We start with a 74-residue helical minibinder, seated against a DUF192 domain-containing protein from Actinomycetota.

Here is the target: MDAARFDDLPRREVRGSYVPVAVDFRARLLGLAFLDRAESGPGLLLPRCSSVHTFGMKFALDVYFLGPDDTILSARRAVPARRFVACRGAAAVLEIPA

And the starting binder: MNRSTEELLEVLRRFYPVELPALERVLDELEEAGPEDFAEGAEAARRIAAESDDPDVVREALFLAAMMEIIENQ

The predicted pose of the binder on its target:
């Protein structure tokens, strides 16, 4: 069962994944942190975002920094917990459980 | 008052909690405060910590404040 964190979020397709969009404060702050991998679902899109942290993560993340048209500007594969990554100029971030 | 990203990462590593028994309570209080951005969120979280006598709330609120401050420092 996905965490309640995602129940009220809109979803959209981005680069072949249909994921919740982090439009509320809690989802934008936590991302996929403090969830078991089985609870995390397909991933999460963070709009208006150019940096992410992995503090509180229980699994590694694939992090894709996107331009305004959902093109990949930079990708970080299998980012472990307790890291900070950024891409100047990104319009959004797509987080996918690795 | 601005901390460098490296200083904030050190805070997060040093106080990285193994278990967060008060997390949902702290998040509920934080959302009730109604911050409009993570700078306001960090201030609210520090206030929650300063006003609480529950050590789990204090620790977890300060952890969330550091997370929010890192996001704002980019």
């Amino acid at each position: 069962m996905d965490a309640a964190r995602f129940d009220d979020l809109p979803r959209r397709e981005v680069r072949g994944s249909y994921v919740p969009v982090a439009v509320d404060f809690r989802a934008r702050l936590l991302g996929l942190a403090f969830l078991d991998r089985a609870e995390s679902g397909p991933g999460l899109l963070l709009p208006r975002c150019s940096s992410v942290h992995t503090f509180g993560m229980k699994f590694a993340l694939d992090v894709y920094f996107l331009g305004p048209d959902d093109t990949i500007l930079s990708a970080r594969r299998a980012v472990p917990a307790r890291r900070f990554v950024a891409c100047r100029g990104a319009a959004a971030v797509l987080e996918i459980p690795a | 008052m601005n901390r460098s990203t490296e200083e904030l990462l050190e805070v997060l590593r040093r106080f990285y909690p193994v278990e967060l028994p008060a997390l949902e309570r702290v998040l509920d209080e934080l959302e009730e405060a109604g911050p409009e951005d993570f700078a306001e969120g960090a201030e609210a979280a520090r206030r929650i910590a300063a006003e609480s006598d529950d050590p789990d709330v204090v620790r977890e609120a300060l952890f969330l404040a550091a997370m929010m401050e890192i996001i704002e420092n980019q």

The binder's first helix rests on target Phe55 and Phe84. Its second covers Phe34 and offers acidic side chains to Arg26, its third meets Phe25, Arg28 and Leu29, and its fourth runs from Phe25 past His53 to Phe84. All structures and binding effects here are computed, and would need confirming by experiment. Each variant is compared with the working design, the best one so far.

## R13H

Binder Arg13, in the first helix, lies against target Phe55. With R13H, predicted binding is essentially unchanged, and we keep arginine. Histidine still meets Phe55 and also reaches target Arg82, so either side chain seems able to provide the packing.

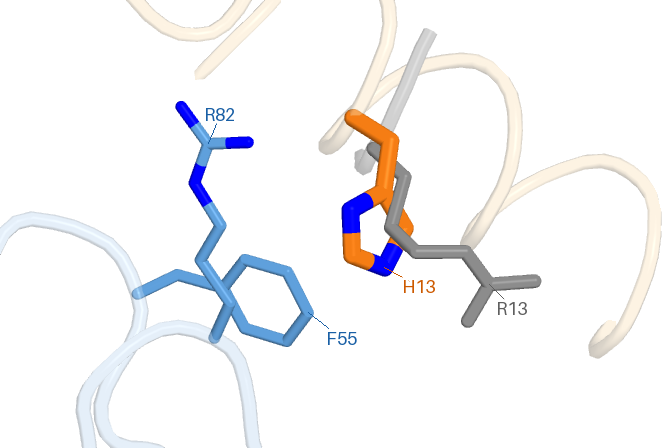
R13H beside Phe55 and Arg82, with the old side chain gray, the new one orange and target residues blue. Only one of the repeated predictions is pictured each time, with dashes for its possible hydrogen bonds; the description keeps to bonds found in a majority of the models.

## L20I

In the second helix, L20I reshapes a leucine that touches target Phe34. The variant ranks higher and becomes the working design. Isoleucine keeps that contact, while binder Glu24 gains a hydrogen bond to the target's Met1 backbone and binder Phe63 meets target Phe55. Branching nearer the backbone may adjust how the binder sits.

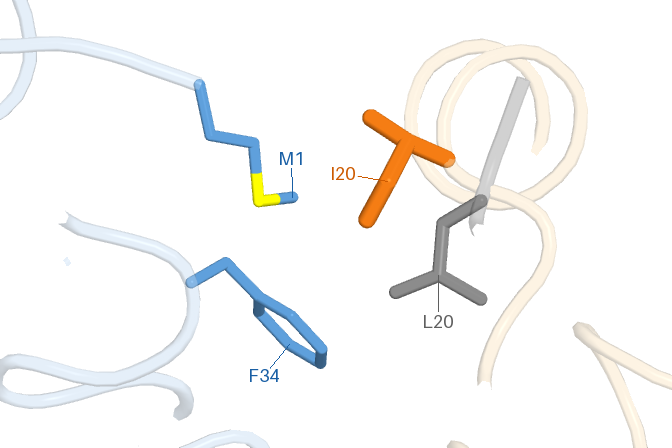
L20I with target Met1 and Phe34.

## F63Y

Binder Phe63, in the fourth helix, touches target Phe34 and Phe55, and F63Y gives it a hydroxyl. Predicted binding is reduced. Tyrosine only grazes target Phe55 and Gly56, perhaps because its polar tip suits this aromatic patch poorly.

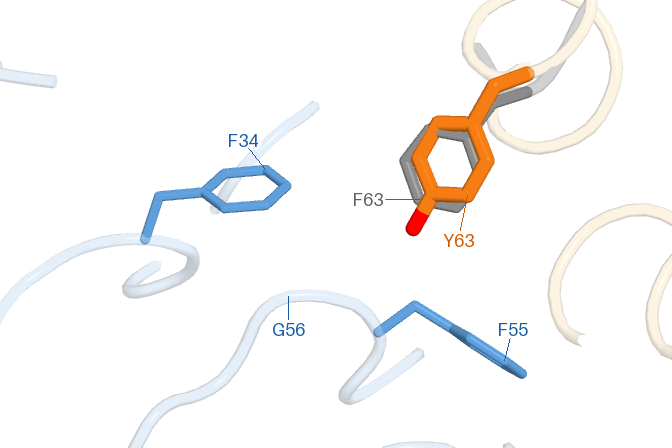
F63Y with target Phe34, Phe55 and Gly56.

## Y16F

Y16F removes the hydroxyl from a loop tyrosine resting on target Gly56 and Arg82. This scores below the working design. Phenylalanine keeps both partners, so the contacts don't explain the drop.

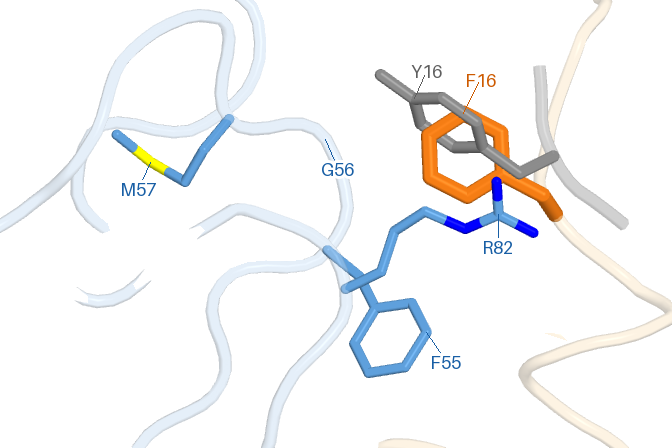
Y16F near target Phe55, Gly56 and Arg82.

## E31W

Binder Glu31, in the loop after the second helix, forms a salt bridge with target Arg26. E31W is predicted to be severely damaging. No reliable bound arrangement emerges, so we can only suspect that the loop cannot accommodate so large a ring.

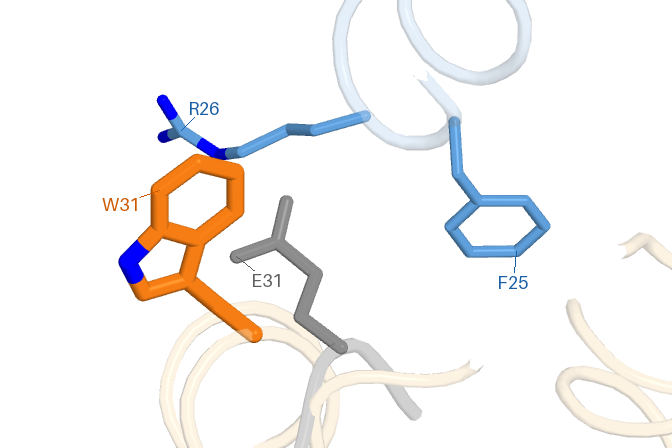
E31W with target Phe25 and Arg26.

## F38Y

In the third helix, F38Y alters a ring that contacts target Phe25, Arg28 and Leu29. The variant ranks lower. Tyrosine loses Arg28, and binder Glu24 and Ile71 let go of target Met1 and His53, respectively. Making room for the hydroxyl may shift the binder.

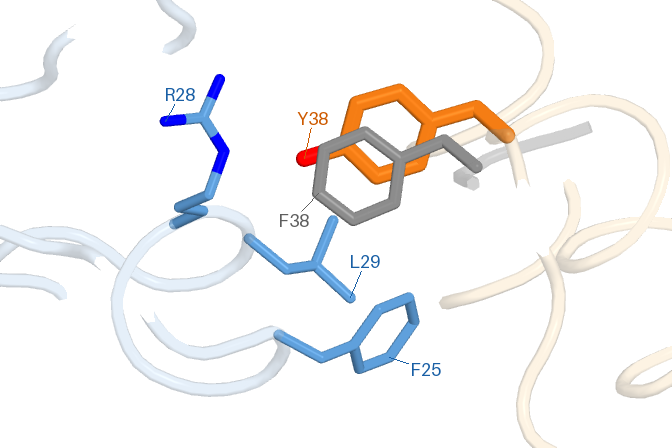
F38Y among target Phe25, Arg28 and Leu29.

## I70Y

Binder Ile70, in the fourth helix, leans on target Phe84. With I70Y, predicted binding is reduced. Tyrosine still touches Phe84, but its neighbours rearrange: binder Leu9 trades target Phe55 for Phe84, and binder Gln74 loses Phe84. The larger side chain probably crowds this corner.

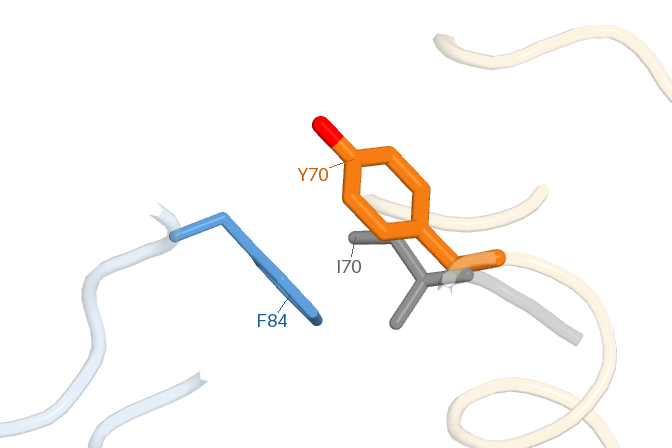
I70Y beside target Phe84.

## F63L

Back at the binder ring touching target Phe34 and Phe55, F63L substitutes a smaller hydrophobic group. It scores far below the working design, with no dependable placement on the target. Taken with the tyrosine result, this suggests that both shape and nonpolar character matter here.

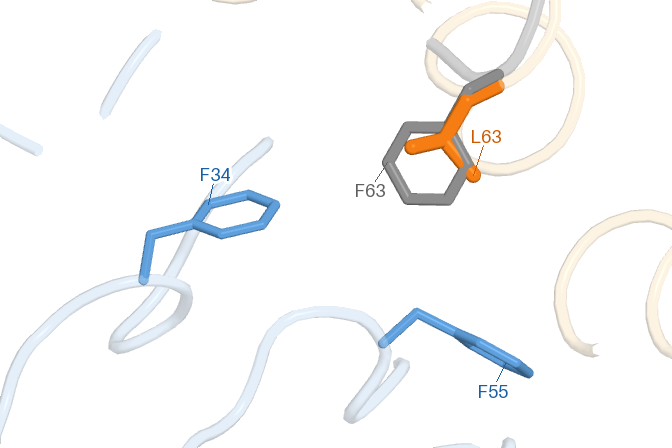
F63L with target Phe34 and Phe55.

## Y16R and I70L

Now two mutations arrive together: Y16R at the tyrosine on target Gly56 and Arg82, and I70L at the isoleucine on target Phe84. Predicted binding is improved, and both carry forward. Binder Arg16 has no stable target partner, while Leu70 keeps Phe84. Leucine may fit that ring more comfortably, but we cannot credit either mutation alone.

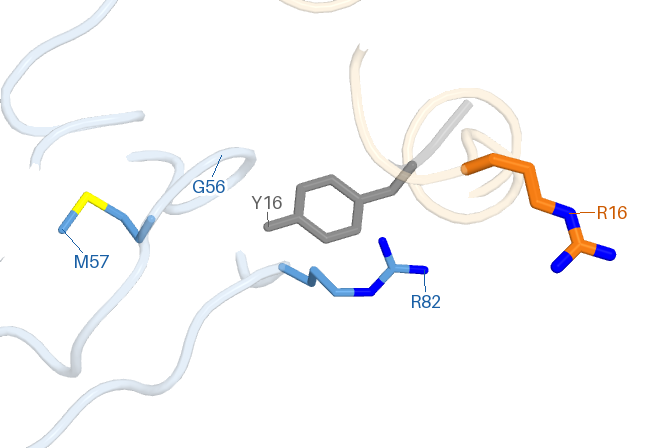
Y16R with target Gly56, Met57 and Arg82.

## M67Q

Binder Met67 reaches from the fourth helix to target Leu29 and His53. M67Q ranks lower. Glutamine retains only His53, and binder Asp28 loses its salt bridge to target Arg26. An amide is likely a poorer partner for Leu29 than methionine's flexible, nonpolar chain.

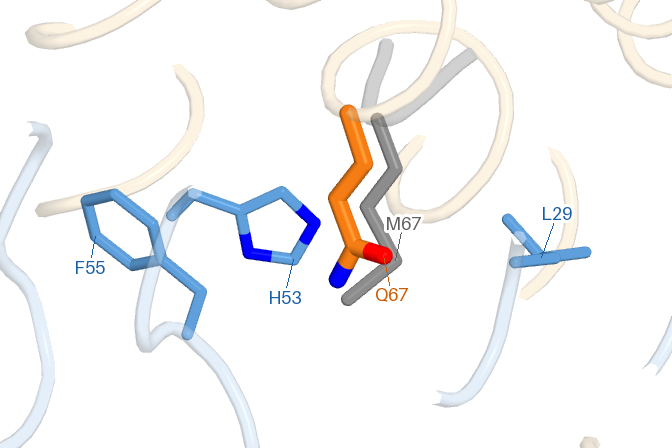
M67Q with target Leu29, His53 and Phe55.

## L23N

L23N replaces a second-helix leucine lying against target Met1 and Phe34. Predicted binding is sharply reduced. Asparagine merely brushes Phe34. Being polar and less suited to helices, it may undermine both the hydrophobic contact and the helix presenting it.

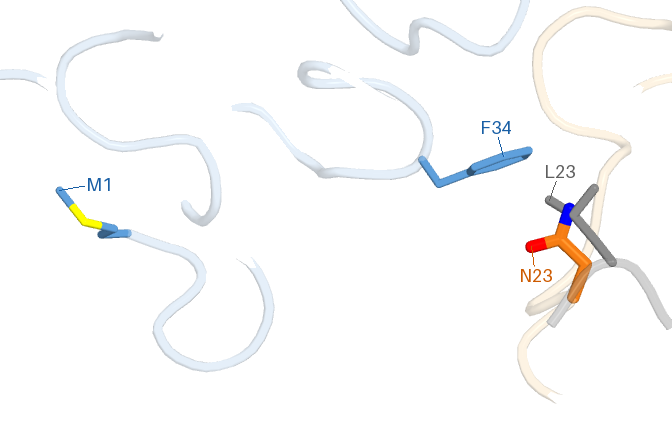
L23N beside target Met1 and Phe34.

## L9F

Binder Leu9, in the first helix, meets target Phe55 and Phe84. L9F is predicted to be damaging. The new ring touches the same pair, leaving no clear explanation in the contacts.

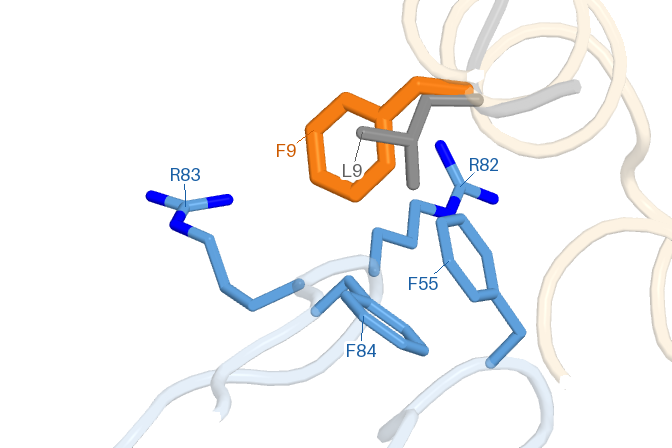
L9F near target Phe55, Arg82 and Phe84.

## E24F and I71Q

E24F changes the glutamate on target Met1, while I71Q changes the fourth-helix isoleucine on target Leu29 and His53. The pair scores below the working design. Binder Phe24 reaches target Asp2, Leu30 and Phe34, and binder Gln71 keeps His53 and hydrogen-bonds to target Ser51. Lost packing on Met1 and Leu29 may outweigh those gains, though we cannot separate the mutations.

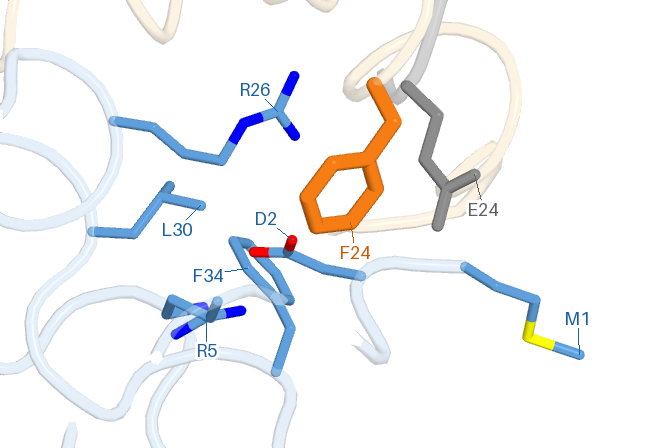
E24F with target Met1, Asp2, Leu30 and Phe34.

## L12Y and F63M

Here L12Y enlarges a first-helix leucine on target Phe55, and F63M replaces the ring on target Phe34. The variant ranks far lower, and its position on the target is uncertain. That echoes the earlier loss of the binder's Phe63 ring, but Tyr12 could also be responsible.

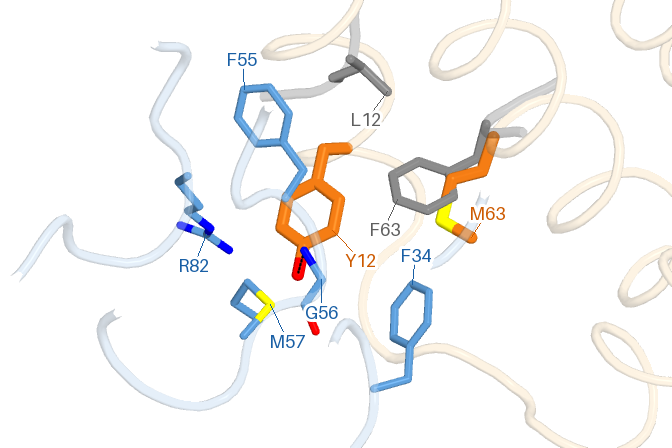
L12Y and F63M near target Phe34, Phe55 and Arg82.

## E31M

E31M puts an uncharged, flexible chain in place of the glutamate paired with target Arg26. Predicted binding is reduced. Methionine turns to target Phe25, and binder Leu27 and Asp28 both lose Arg26. This wider disturbance may matter more than the missing charge.

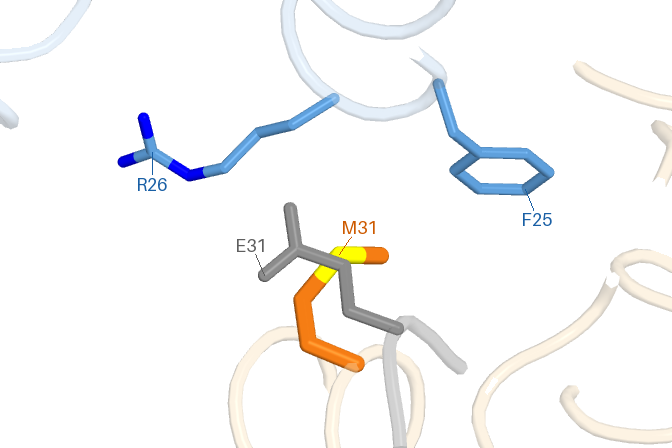
E31M with target Phe25 and Arg26.

## M68S

Binder Met68, in the fourth helix, covers target Phe25 and Leu29. M68S scores below the working design. Serine hardly reaches either residue, and is probably too short and polar to cover this hydrophobic surface.

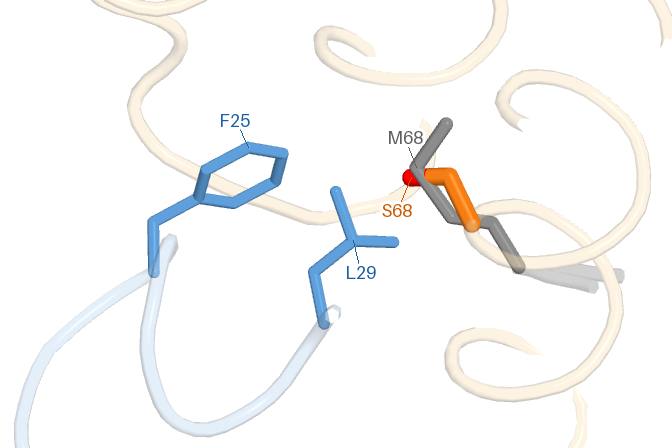
M68S beside target Phe25 and Leu29.

## E31P

E31P places proline in the loop where glutamate bridges to target Arg26. The variant ranks higher, and we carry it forward. Proline makes no lasting target contact, but binder Leu27, Ala33 and Pro35 pick up target Leu30, Phe25 and Asp24, respectively. So this salt bridge appears dispensable, and proline's restricted backbone may favor a useful loop shape.

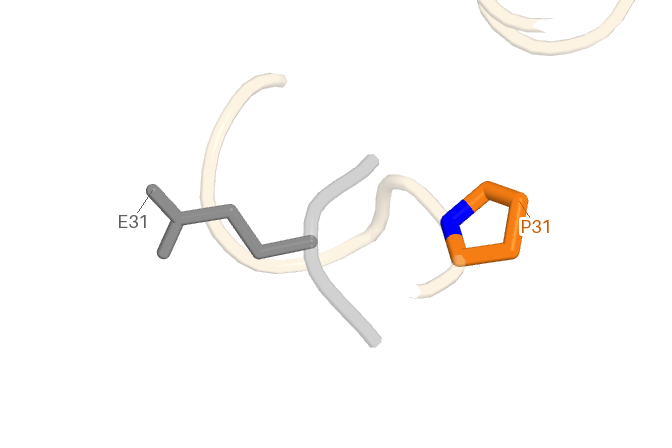
E31P, with the old binder laid onto the new pose.

## L27K

Binder Leu27, in the second helix, now touches target Arg26 and Leu30. L27K is predicted to be highly damaging. There is no trustworthy pose to inspect, but lysine would plausibly sacrifice hydrophobic packing while bringing positive charge near Arg26.

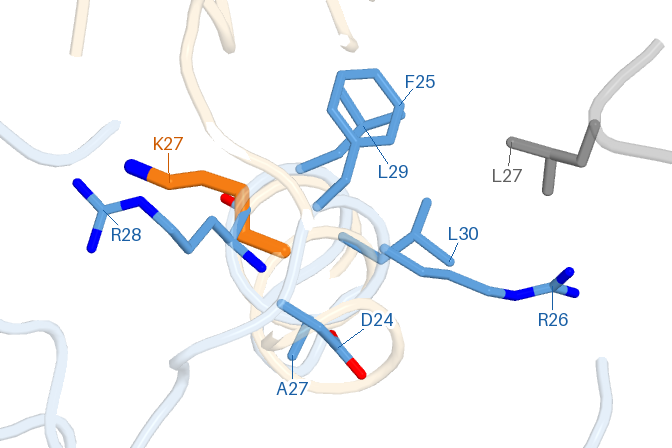
L27K laid onto the earlier design's pose, near target Phe25, Arg26 and Leu30.

## F15H

Binder Phe15, in the loop after the first helix, makes a backbone hydrogen bond to target Arg82. F15H is predicted to be advantageous and joins the working design. Histidine only skims Arg82, while binder Met67 gains target Phe55 and binder Phe63 loses target Phe34 and Phe55. These shifts don't clearly account for the gain.

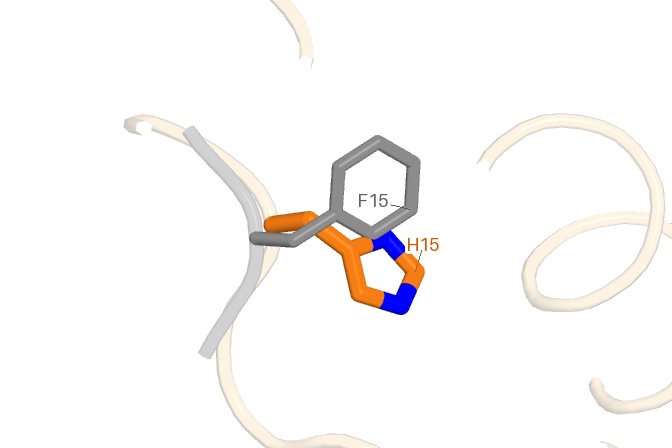
A close view of F15H.

## What the target wants

That variant is the best overall. Carrying F15H, Y16R, L20I, E31P and I70L, it ranks far higher than the start, with a confidently predicted interface.

Its sequence is: MNRSTEELLEVLRRHRPVEIPALERVLDELPEAGPEDFAEGAEAARRIAAESDDPDVVREALFLAAMMELIENQ

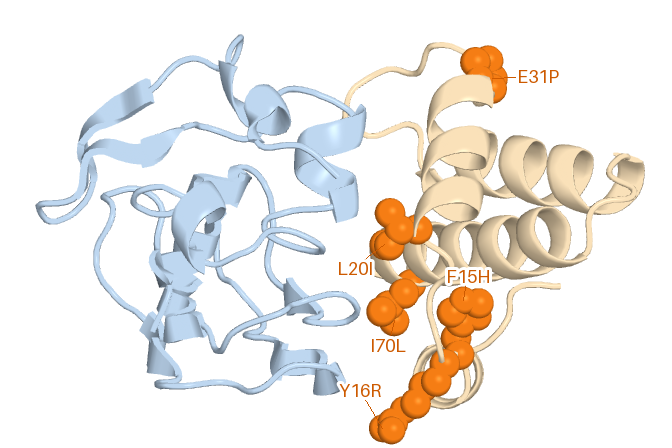
The final complex, with the target pale blue, the binder pale orange and side chains that differ from the start as orange spheres.

The predictions favor well-fitted nonpolar side chains over three target patches. Binder Leu9, Leu12 and Leu70 cover the Phe55 and Phe84 patch. Binder Ile20 and Leu23 cover Phe34. Binder Phe38 and Met68 cover Phe25 and Leu29, and binder Met67 links all three patches. Around them, acidic groups find polar partners: binder Glu24 hydrogen-bonds to the target's Met1 backbone, and binder Glu36 pairs with target Arg28 and Arg48.

The predictions also favor binder Leu27, Pro31 and Phe63, although none holds a steady target contact in the final model, so they may help by shaping the binder. They disfavor polar replacements at binder positions 23, 67 and 68, lysine at 27, added hydroxyls at 38 and 63, and bulky rings at 9, 31 and 70. Against this target, the modelled preference is to keep the hydrophobic patches covered without crowding them.